# A minibinder against the transcription factor GreA

The target is GreA from Bacillota, a transcription elongation factor that helps RNA polymerase recover from backtracking. Every structure and binding outcome here is a computed prediction, with no experiment behind it.

Target sequence: MADEVLLTQEGYDKLEAERDELVSVRRKEVSERLKEAISYGDLSENAEYDAAKNEQAELEERIHKLETMMRNATIVNEKDVKGDKVNVGLKVKVKDMDSKKSKEFIIVGSNESDPFSDPAKISNTSPVGRSLLGKKKGDKVEITVPDKILRYKIESISKAE

Starting binder: GFLSEEELRELLEKELLKLYKELKSKGIPIEKRFKIMKKVVEKKGNSDFLMERLKAIFFYLNP

Here is the predicted structure of the unmutated complex.
């Protein structure tokens, strides 16, 4: 497996927006902060200069990570996926066979996960996400998680809206 | 109060995620991470909200 990053289009757009903001706005702001720190008589403001240099290093590292993820990204969407099996980019409705309640998930890449959203955006490498990948409507899935075994039945698979 | 209920929930969610990330970065195995974080949640009053958020972290995020 290559270092491929699986993303939805929404996930890619968020990375691009962050990268664009960092490059077009934050980089300039940090550069100006460094210039200001030097103008304070330089030696007497070493702590301010050090803080600005650290911020610059962190900013450039973040930009590099974003550019690398975008370069290695494979965008998964409903048009490229068989609609009868769970895959990244799709919404999955399951019934929890123990509680009898239904839940919905959107399967995403790890950089796009948001476990607290509704429906939860679950990582394709998480215990629940990886266990659902490749399954079809009607399938029953047992998922080992810390402290218990979850038992889900897949009720439907649809595009994420 | 100075924080709405929603603001407090978001703060607690961020703190849980921060702890998960720290334990993961230290190479602590997933089962041990869960035990550690469960104790933290129980010491904070063991609310249903925090327990549900803990489960979401371990069920839905990359281990």
């Amino acid at each position: 497996m290559a270092d491929e990053v699986l993303l939805t289009q929404e996930g890619y757009d968020k990375l691009e927006a962050e990268r664009d903001e960092l490059v077009s706005v934050r980089r300039k702001e940090v550069s100006e902060r460094l210039k200001e720190a030097i103008s304070y008589g330089d030696l007497s403001e070493n702590a301010e200069y050090d803080a600005a240099k650290n911020e610059q290093a962190e900013l450039e590292e973040r930009i590099h990570k974003l550019e690398t993820m975008m370069r290695n990204a494979t965008i998964v969407n409903e048009k490229d996926v068989k609609g009868d099996k769970v895959n990244v980019g799709l919404k999955v409705k399951v019934k929890d066979m123990d509680s009898k309640k239904s839940k919905e998930f959107i399967i995403v890449g790890s950089n796009e996960s948001d476990p607290f959203s509704d429906p939860a955006k679950i990582s394709n490498t998480s215990p629940v996400g990886r266990s659902l990948l490749g399954k079809k409507k009607g399938d029953k899935v047992e998922i080992t998680v810390p402290d218990k075994i979850l038992r889900y039945k897949i009720e439907s698979i649809s595009k994420a809206e | 109060g100075f924080l709405s209920e929603e603001e407090l929930r978001e703060l607690l969610e961020k703190e849980l995620l921060k702890l998960y990330k720290e334990l993961k970065s230290k190479g602590i195995p997933i089962e041990k991470r869960f035990k550690i974080m469960k104790k933290v949640v129980e010491k904070k009053g063991n609310s249903d909200f925090l327990m549900e958020r803990l489960k979401a972290i371990f069920f839905y995020l990359n281990p």

The site on GreA runs from an exposed P115 and F116, through a nonpolar cluster of F105, A120, I122 and V128, to a rim formed by V145, P146, D147, K148 and L150. The binder is a helical protein of 63 residues, so any number above 100 belongs to the target.

At the start, binder residues E13, L17, R53, A56 and I57 gather around F116. At the end of helix 3, Y60 sits in the nonpolar cluster and F59 lies against V145 and L150, while their backbone hydrogen-bonds to S123, S126 and V128.

## Around the end of helix 3

E31→Q/F59→W/N62→P is predicted to bind more strongly than the starting design. Q31 touches P146 as the glutamate did. W59 keeps the backbone hydrogen bonds and the contacts with V145 and L150, and its larger ring also reaches K148. In the tail, P62 trades the asparagine's hydrogen bond to T125 for contact with S123. Broader ring coverage or a stiffer tail could each help, but this design cannot separate them. All three substitutions carry forward into the running best.

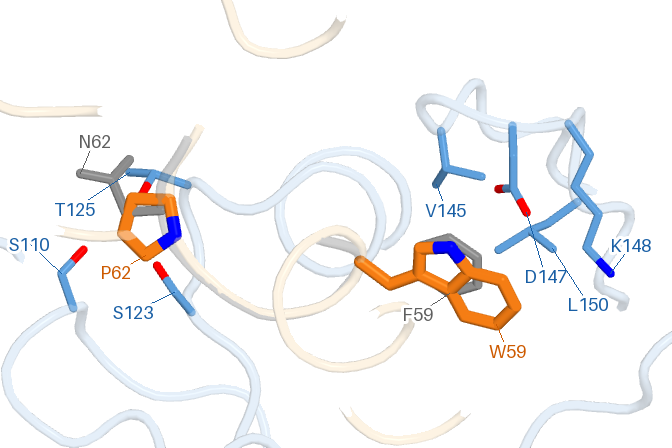
F59→W and N62→P near target residues S123, T125, V145, K148 and L150, with old side chains gray, new ones orange and the target's residues blue. Throughout, dashed lines are the polar contacts of just the one model drawn; the text counts only contacts that most of the models share.

Between Y60→W and the running best, the predicted advantage goes to the running best. The indole keeps the tyrosine's partners, F105, P115, A120, I122 and V128, along with the backbone bond to S123, and it adds K103. Contacts alone do not explain the loss; perhaps the bulkier ring fits the cluster less comfortably. Y60 stays.

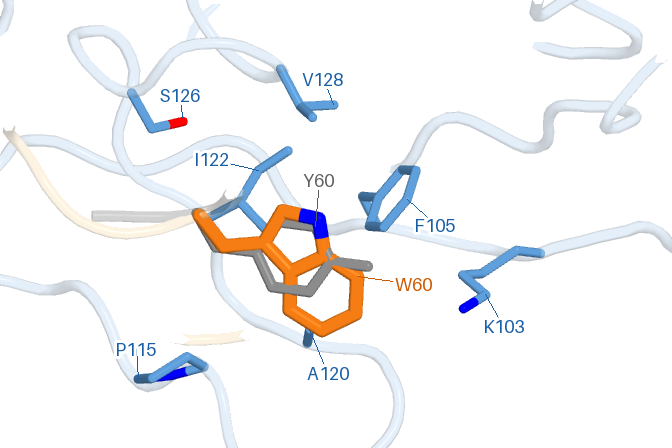
Y60→W among target residues K103, F105, P115, A120, I122 and V128.

For L17→R/I57→V/L61→I, the computed effect on binding is strongly unfavorable. R17 on helix 1 still touches F116 and gains a salt bridge with D114, while V57 remains on F116 and I61 on P115. With the partners preserved, the cause is unclear. Two β-branched side chains may fit this surface poorly, or arginine may be a poor replacement for a packing leucine. The salt bridge does not rescue the set.

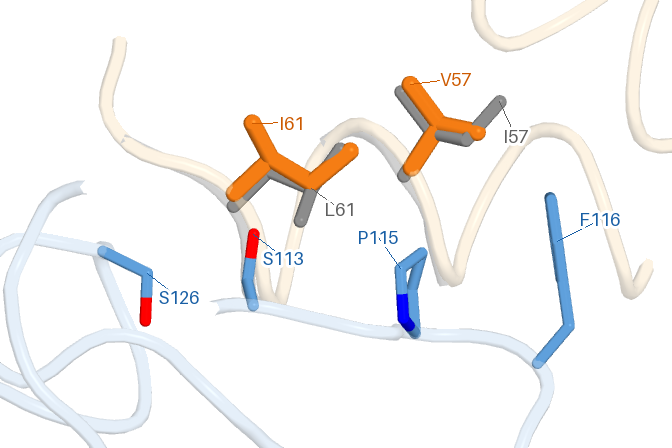
L61→I and I57→V beside target residues P115 and F116, with the old binder laid onto the new pose.

With W59→Y in place, the modelled binder appears to outbind the running best. Tyrosine holds on to V145, L150 and the backbone bonds to S126 and V128. It gives up K148, but now both rests against D147 and hydrogen-bonds to it. A ring with a polar tip seems well suited to a nonpolar surface that ends in a carboxylate. Y59 joins the running best.

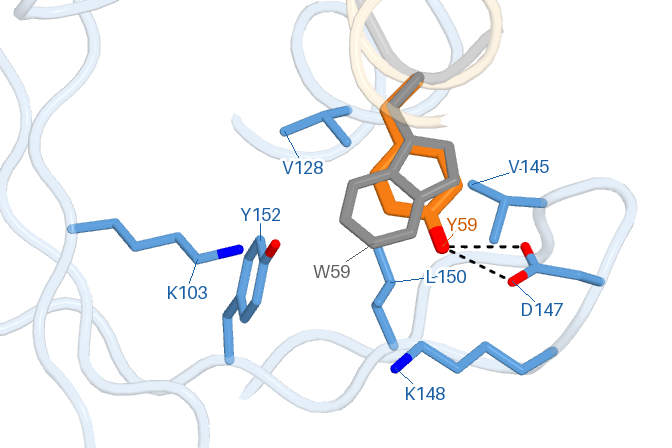
W59→Y beside target residues V145, D147, K148 and L150.

## The rim at P146 and D147

With F34→W, predicted binding stays put. Both rings lie against P146 and D147 from helix 2, and the larger one finds no new partner. The position apparently has room for extra bulk but no use for it, so F34 stays.

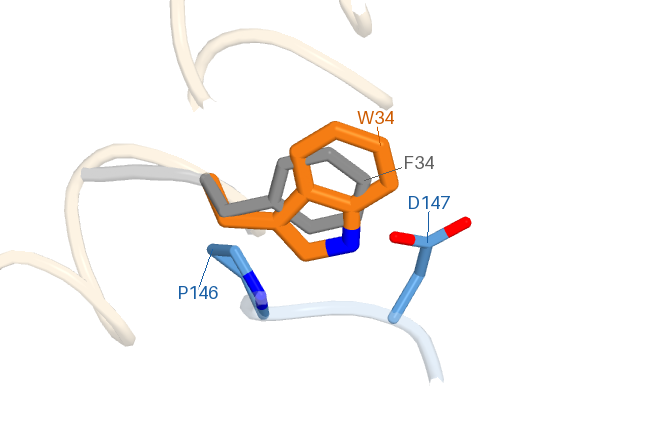
F34→W next to target residues P146 and D147.

Q31→E, which restores the starting residue, is predicted to be about equivalent to the running best. The glutamate has no lasting contact with GreA, whereas the glutamine touches P146. That contact seems to be worth little, which suggests that the first gain owed more to positions 59 and 62. Q31 is retained.

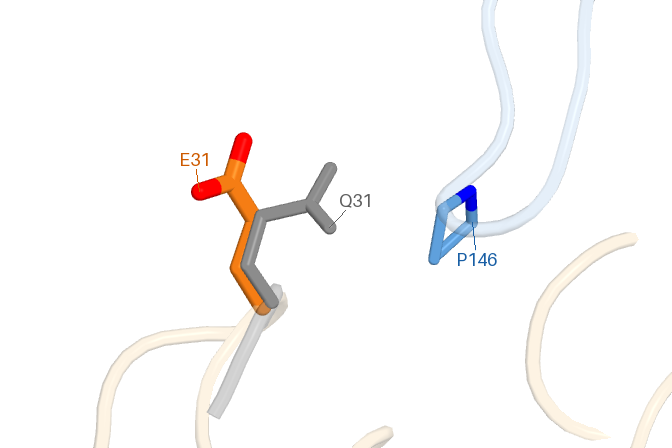
Q31→E near target residue P146.

K55→H against the running best is a tie in computed binding. The lysine on helix 3 sits close to the like-charged K148, and histidine replaces that pairing with a hydrogen bond to D147. This looks attractive, but polar contacts at a rim compete with water, which may be why nothing comes of it. K55 remains.

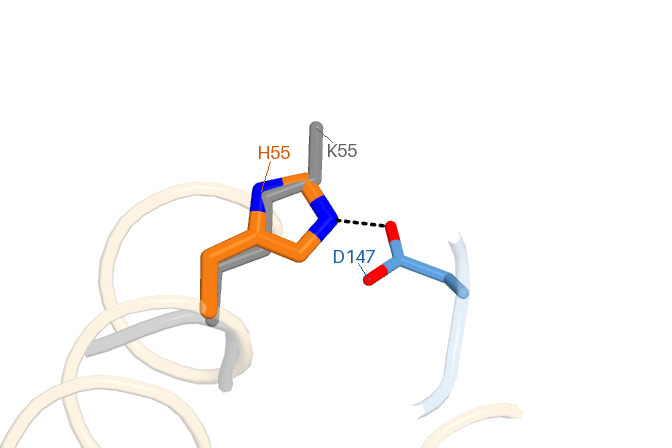
K55→H beside target residue D147.

## The P115–F116 patch and its neighbours

The predicted effect of E13→T/A56→G/L61→F is strongly unfavorable. T13 still meets F116 and F61 still meets P115, but G56 only grazes the two residues that alanine rested against, and binder Y60 loses A120. Glycine removes a packing methyl group and tends to loosen a helix, so it is a plausible culprit. The larger ring at 61 could also be shifting the fit.

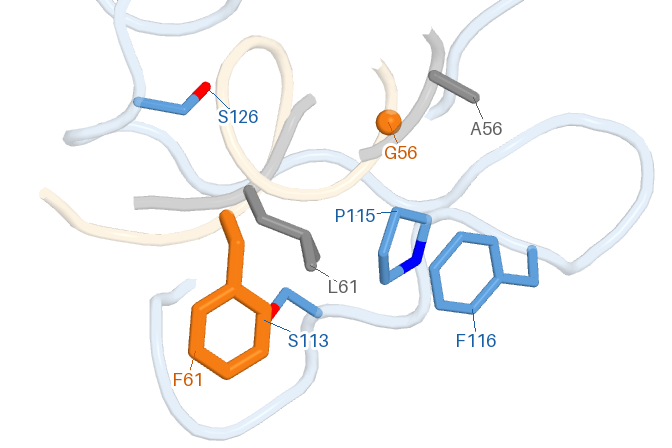
L61→F and A56→G beside target residues S113, P115 and F116.

Carrying E13→K/F34→N/Y59→H, the binder is expected to underperform the running best. K13 keeps the contact with F116 despite the reversed charge. N34 touches P146 but no longer D147, and H59 keeps a hydrogen bond to D147 while ceasing to lie against it. Thinner coverage of the rim may be the cost, though no one substitution can be blamed.

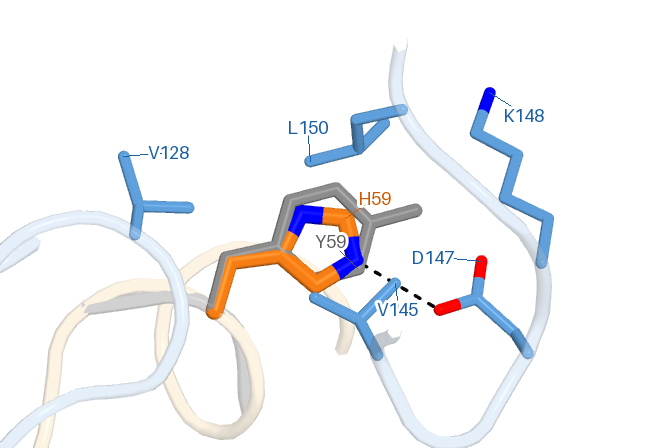
Y59→H near target residues V145, D147 and L150.

With R53→H/I57→V/P62→A, predicted binding drops sharply. H53 stays on F116, but V57 loses it, as does binder E13. A62 leaves the proline's place against S110 and S123 and only brushes T125, S126 and P127.

The changes spread further: Y60 loses A120 and gains a backbone bond to S126, K55 moves away from K148, and binder I30 and P63 pick up P146 and T125. I read this as a shifted pose with a poorer hold on F116, which the new contacts do not make up for.

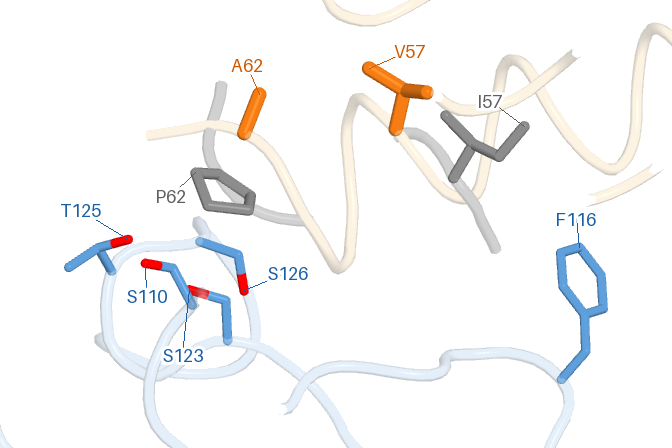
P62→A and I57→V with target residues S110, F116, S123, T125 and S126.

E13→Q/S25→A/K55→Q comes out roughly equivalent to the running best in predicted binding. Q13 still touches F116, and position 25 on helix 1 is off the interface with either residue. Q55 exchanges the proximity to K148 for a hydrogen bond to D147, just as histidine did, again with no evident benefit. None of the three is kept.

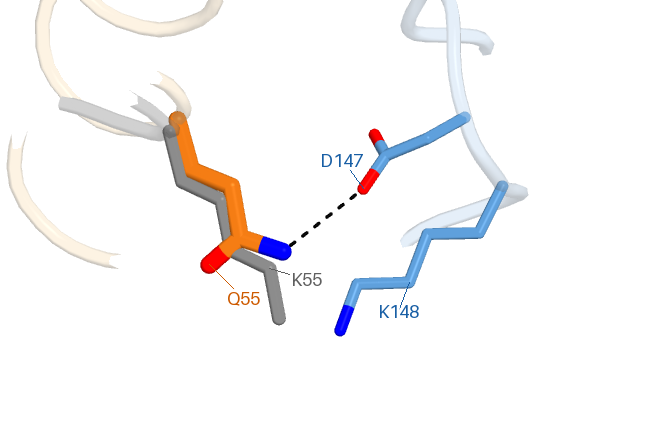
K55→Q near target residues D147 and K148.

Setting R53→E/A56→Y/L61→F against the running best gives the running best a large predicted advantage. E53 still touches F116, and so does Y56, but the tyrosine loses alanine's contact with P115. F61 spreads across P115 and S113, and binder K55 turns from K148 to a salt bridge with D147. A large ring at 56 may hold the helix off the patch, although the other two substitutions could contribute.

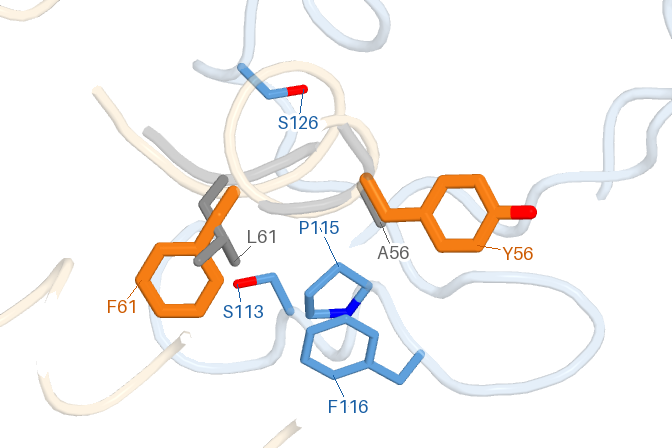
L61→F and A56→Y beside target residues S113, P115 and F116.

## Along helix 3

For Y59→L, the computed verdict on binding is strongly unfavorable. Leucine preserves the backbone bonds, touches V145 and L150, and adds side-chain contact with V128. However, both the packing and the hydrogen bond with D147 disappear, and neighbouring binder F58 loses P146. Since this is a lone substitution, the loss traces to position 59. Hydrophobicity is apparently not enough: the shorter, nonpolar side chain seems unable to tie down the rim as tyrosine does.

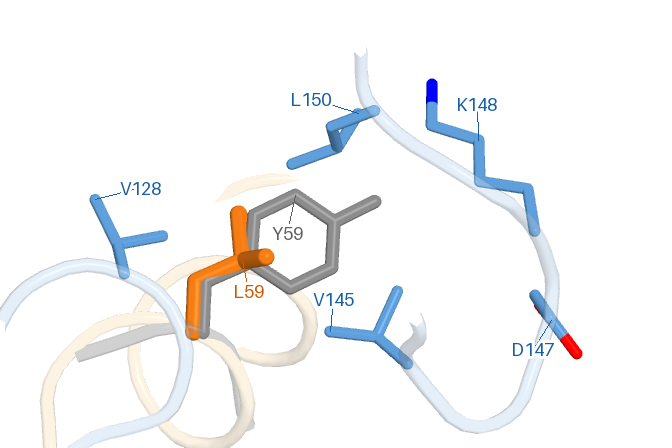
Y59→L among target residues V128, V145, D147 and L150.

With A56→F/Y59→N/L61→H, the modelled binder falls far short of the running best. F56, like tyrosine there, touches F116 but not P115. N59 retains the backbone bonds and meets V128 and V145, but loses L150 and D147. H61 abandons P115 for a hydrogen bond to S113. Binder K55 gains a salt bridge with D147 and Y60 a backbone bond to S126, yet these polar additions seem a poor exchange for packing lost on both sides of the site.

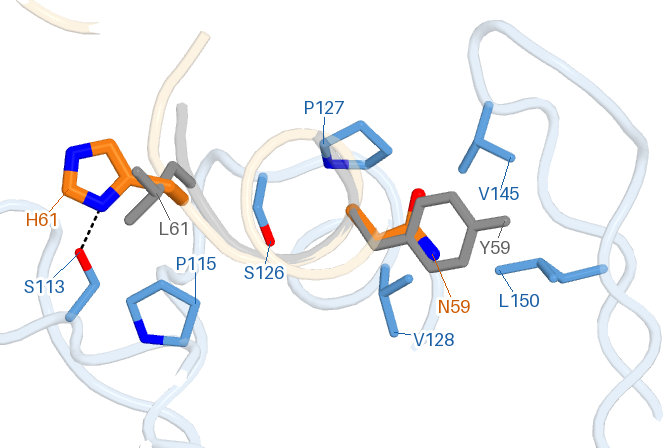
Y59→N and L61→H with target residues S113, P115, V128, V145 and L150.

With R53→L, predicted binding holds steady. Leucine lies against F116 as arginine did, which suggests that the aliphatic part of the side chain makes this contact and the charge matters little. R53 stays.

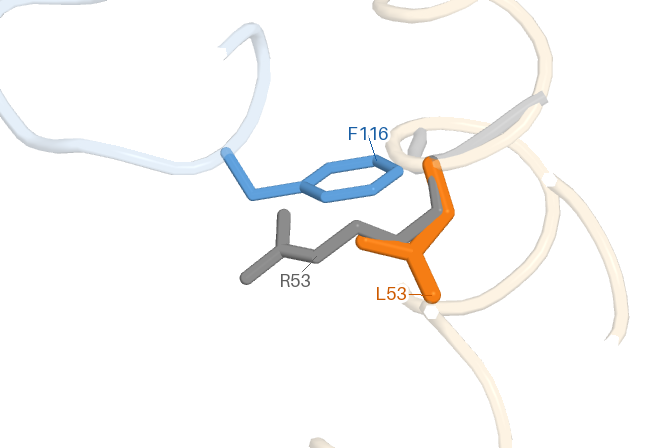
R53→L against target residue F116.

F58→Y/Y60→F/L61→V is predicted to bind much more weakly than the running best. Y58 stays on P146, F60 keeps all the tyrosine's partners, and V61 still touches P115. Binder K55 again swaps K148 for a salt bridge with D147, and Y59 adds contact with V128. Little here accounts for so large a loss. The missing hydroxyl at 60, the added one at 58 and the shorter side chain at 61 all remain candidates.

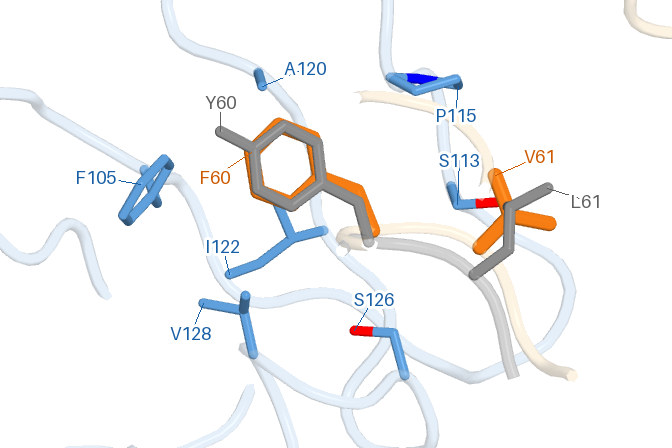
Y60→F and L61→V with target residues F105, P115, A120, I122 and V128.

M51→E and the running best tie in computed binding. Neither side chain makes a persistent contact with GreA, so this position on helix 3 probably has little bearing on the interface. M51 is retained.

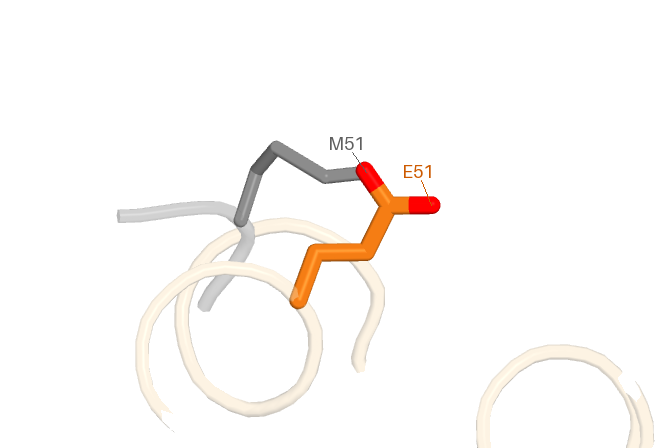
M51→E, with no target residue close enough to be drawn.

## The resulting complex

The best design overall is the one reached with W59→Y, and it differs from the start by E31→Q/F59→Y/N62→P. It is predicted to bind far better than the starting design, with a confidently modelled interface.

Final binder: GFLSEEELRELLEKELLKLYKELKSKGIPIQKRFKIMKKVVEKKGNSDFLMERLKAIFYYLPP

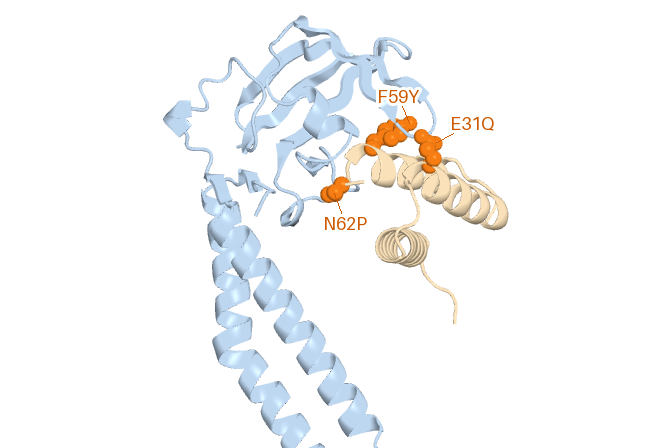
The whole final complex, with the target pale blue, the binder pale orange and the side chains that differ from the start as orange spheres.

## What GreA wants from a binder

The predictions favor two adjacent tyrosines at the end of helix 3, with their backbone bonded to S123, S126 and V128. Y59 covers V145 and L150 and hydrogen-bonds to D147; tryptophan does less well there, and leucine far less well. Y60 fills the cluster around F105, I122 and V128, where tryptophan is disfavored. Proline at 62, against S110 and S123, belongs to the favored design, though it is never tested alone.

Around P115 and F116, the models favor keeping the nonpolar set of L17, A56, I57 and L61, with alanine small enough to meet both target residues. Every design that alters one of them is predicted to be much weaker, but always with other substitutions present, so their individual shares are unknown. At P146, F34 and F58 supply aromatic cover, and tryptophan serves about equally at 34.

Positions 13, 25, 31, 51, 53 and 55 each accept at least one alternative with little predicted change. The things to avoid are glycine or a large ring at 56, a short side chain at 59, and giving up close packing for a salt bridge or hydrogen bond at the edge of the site.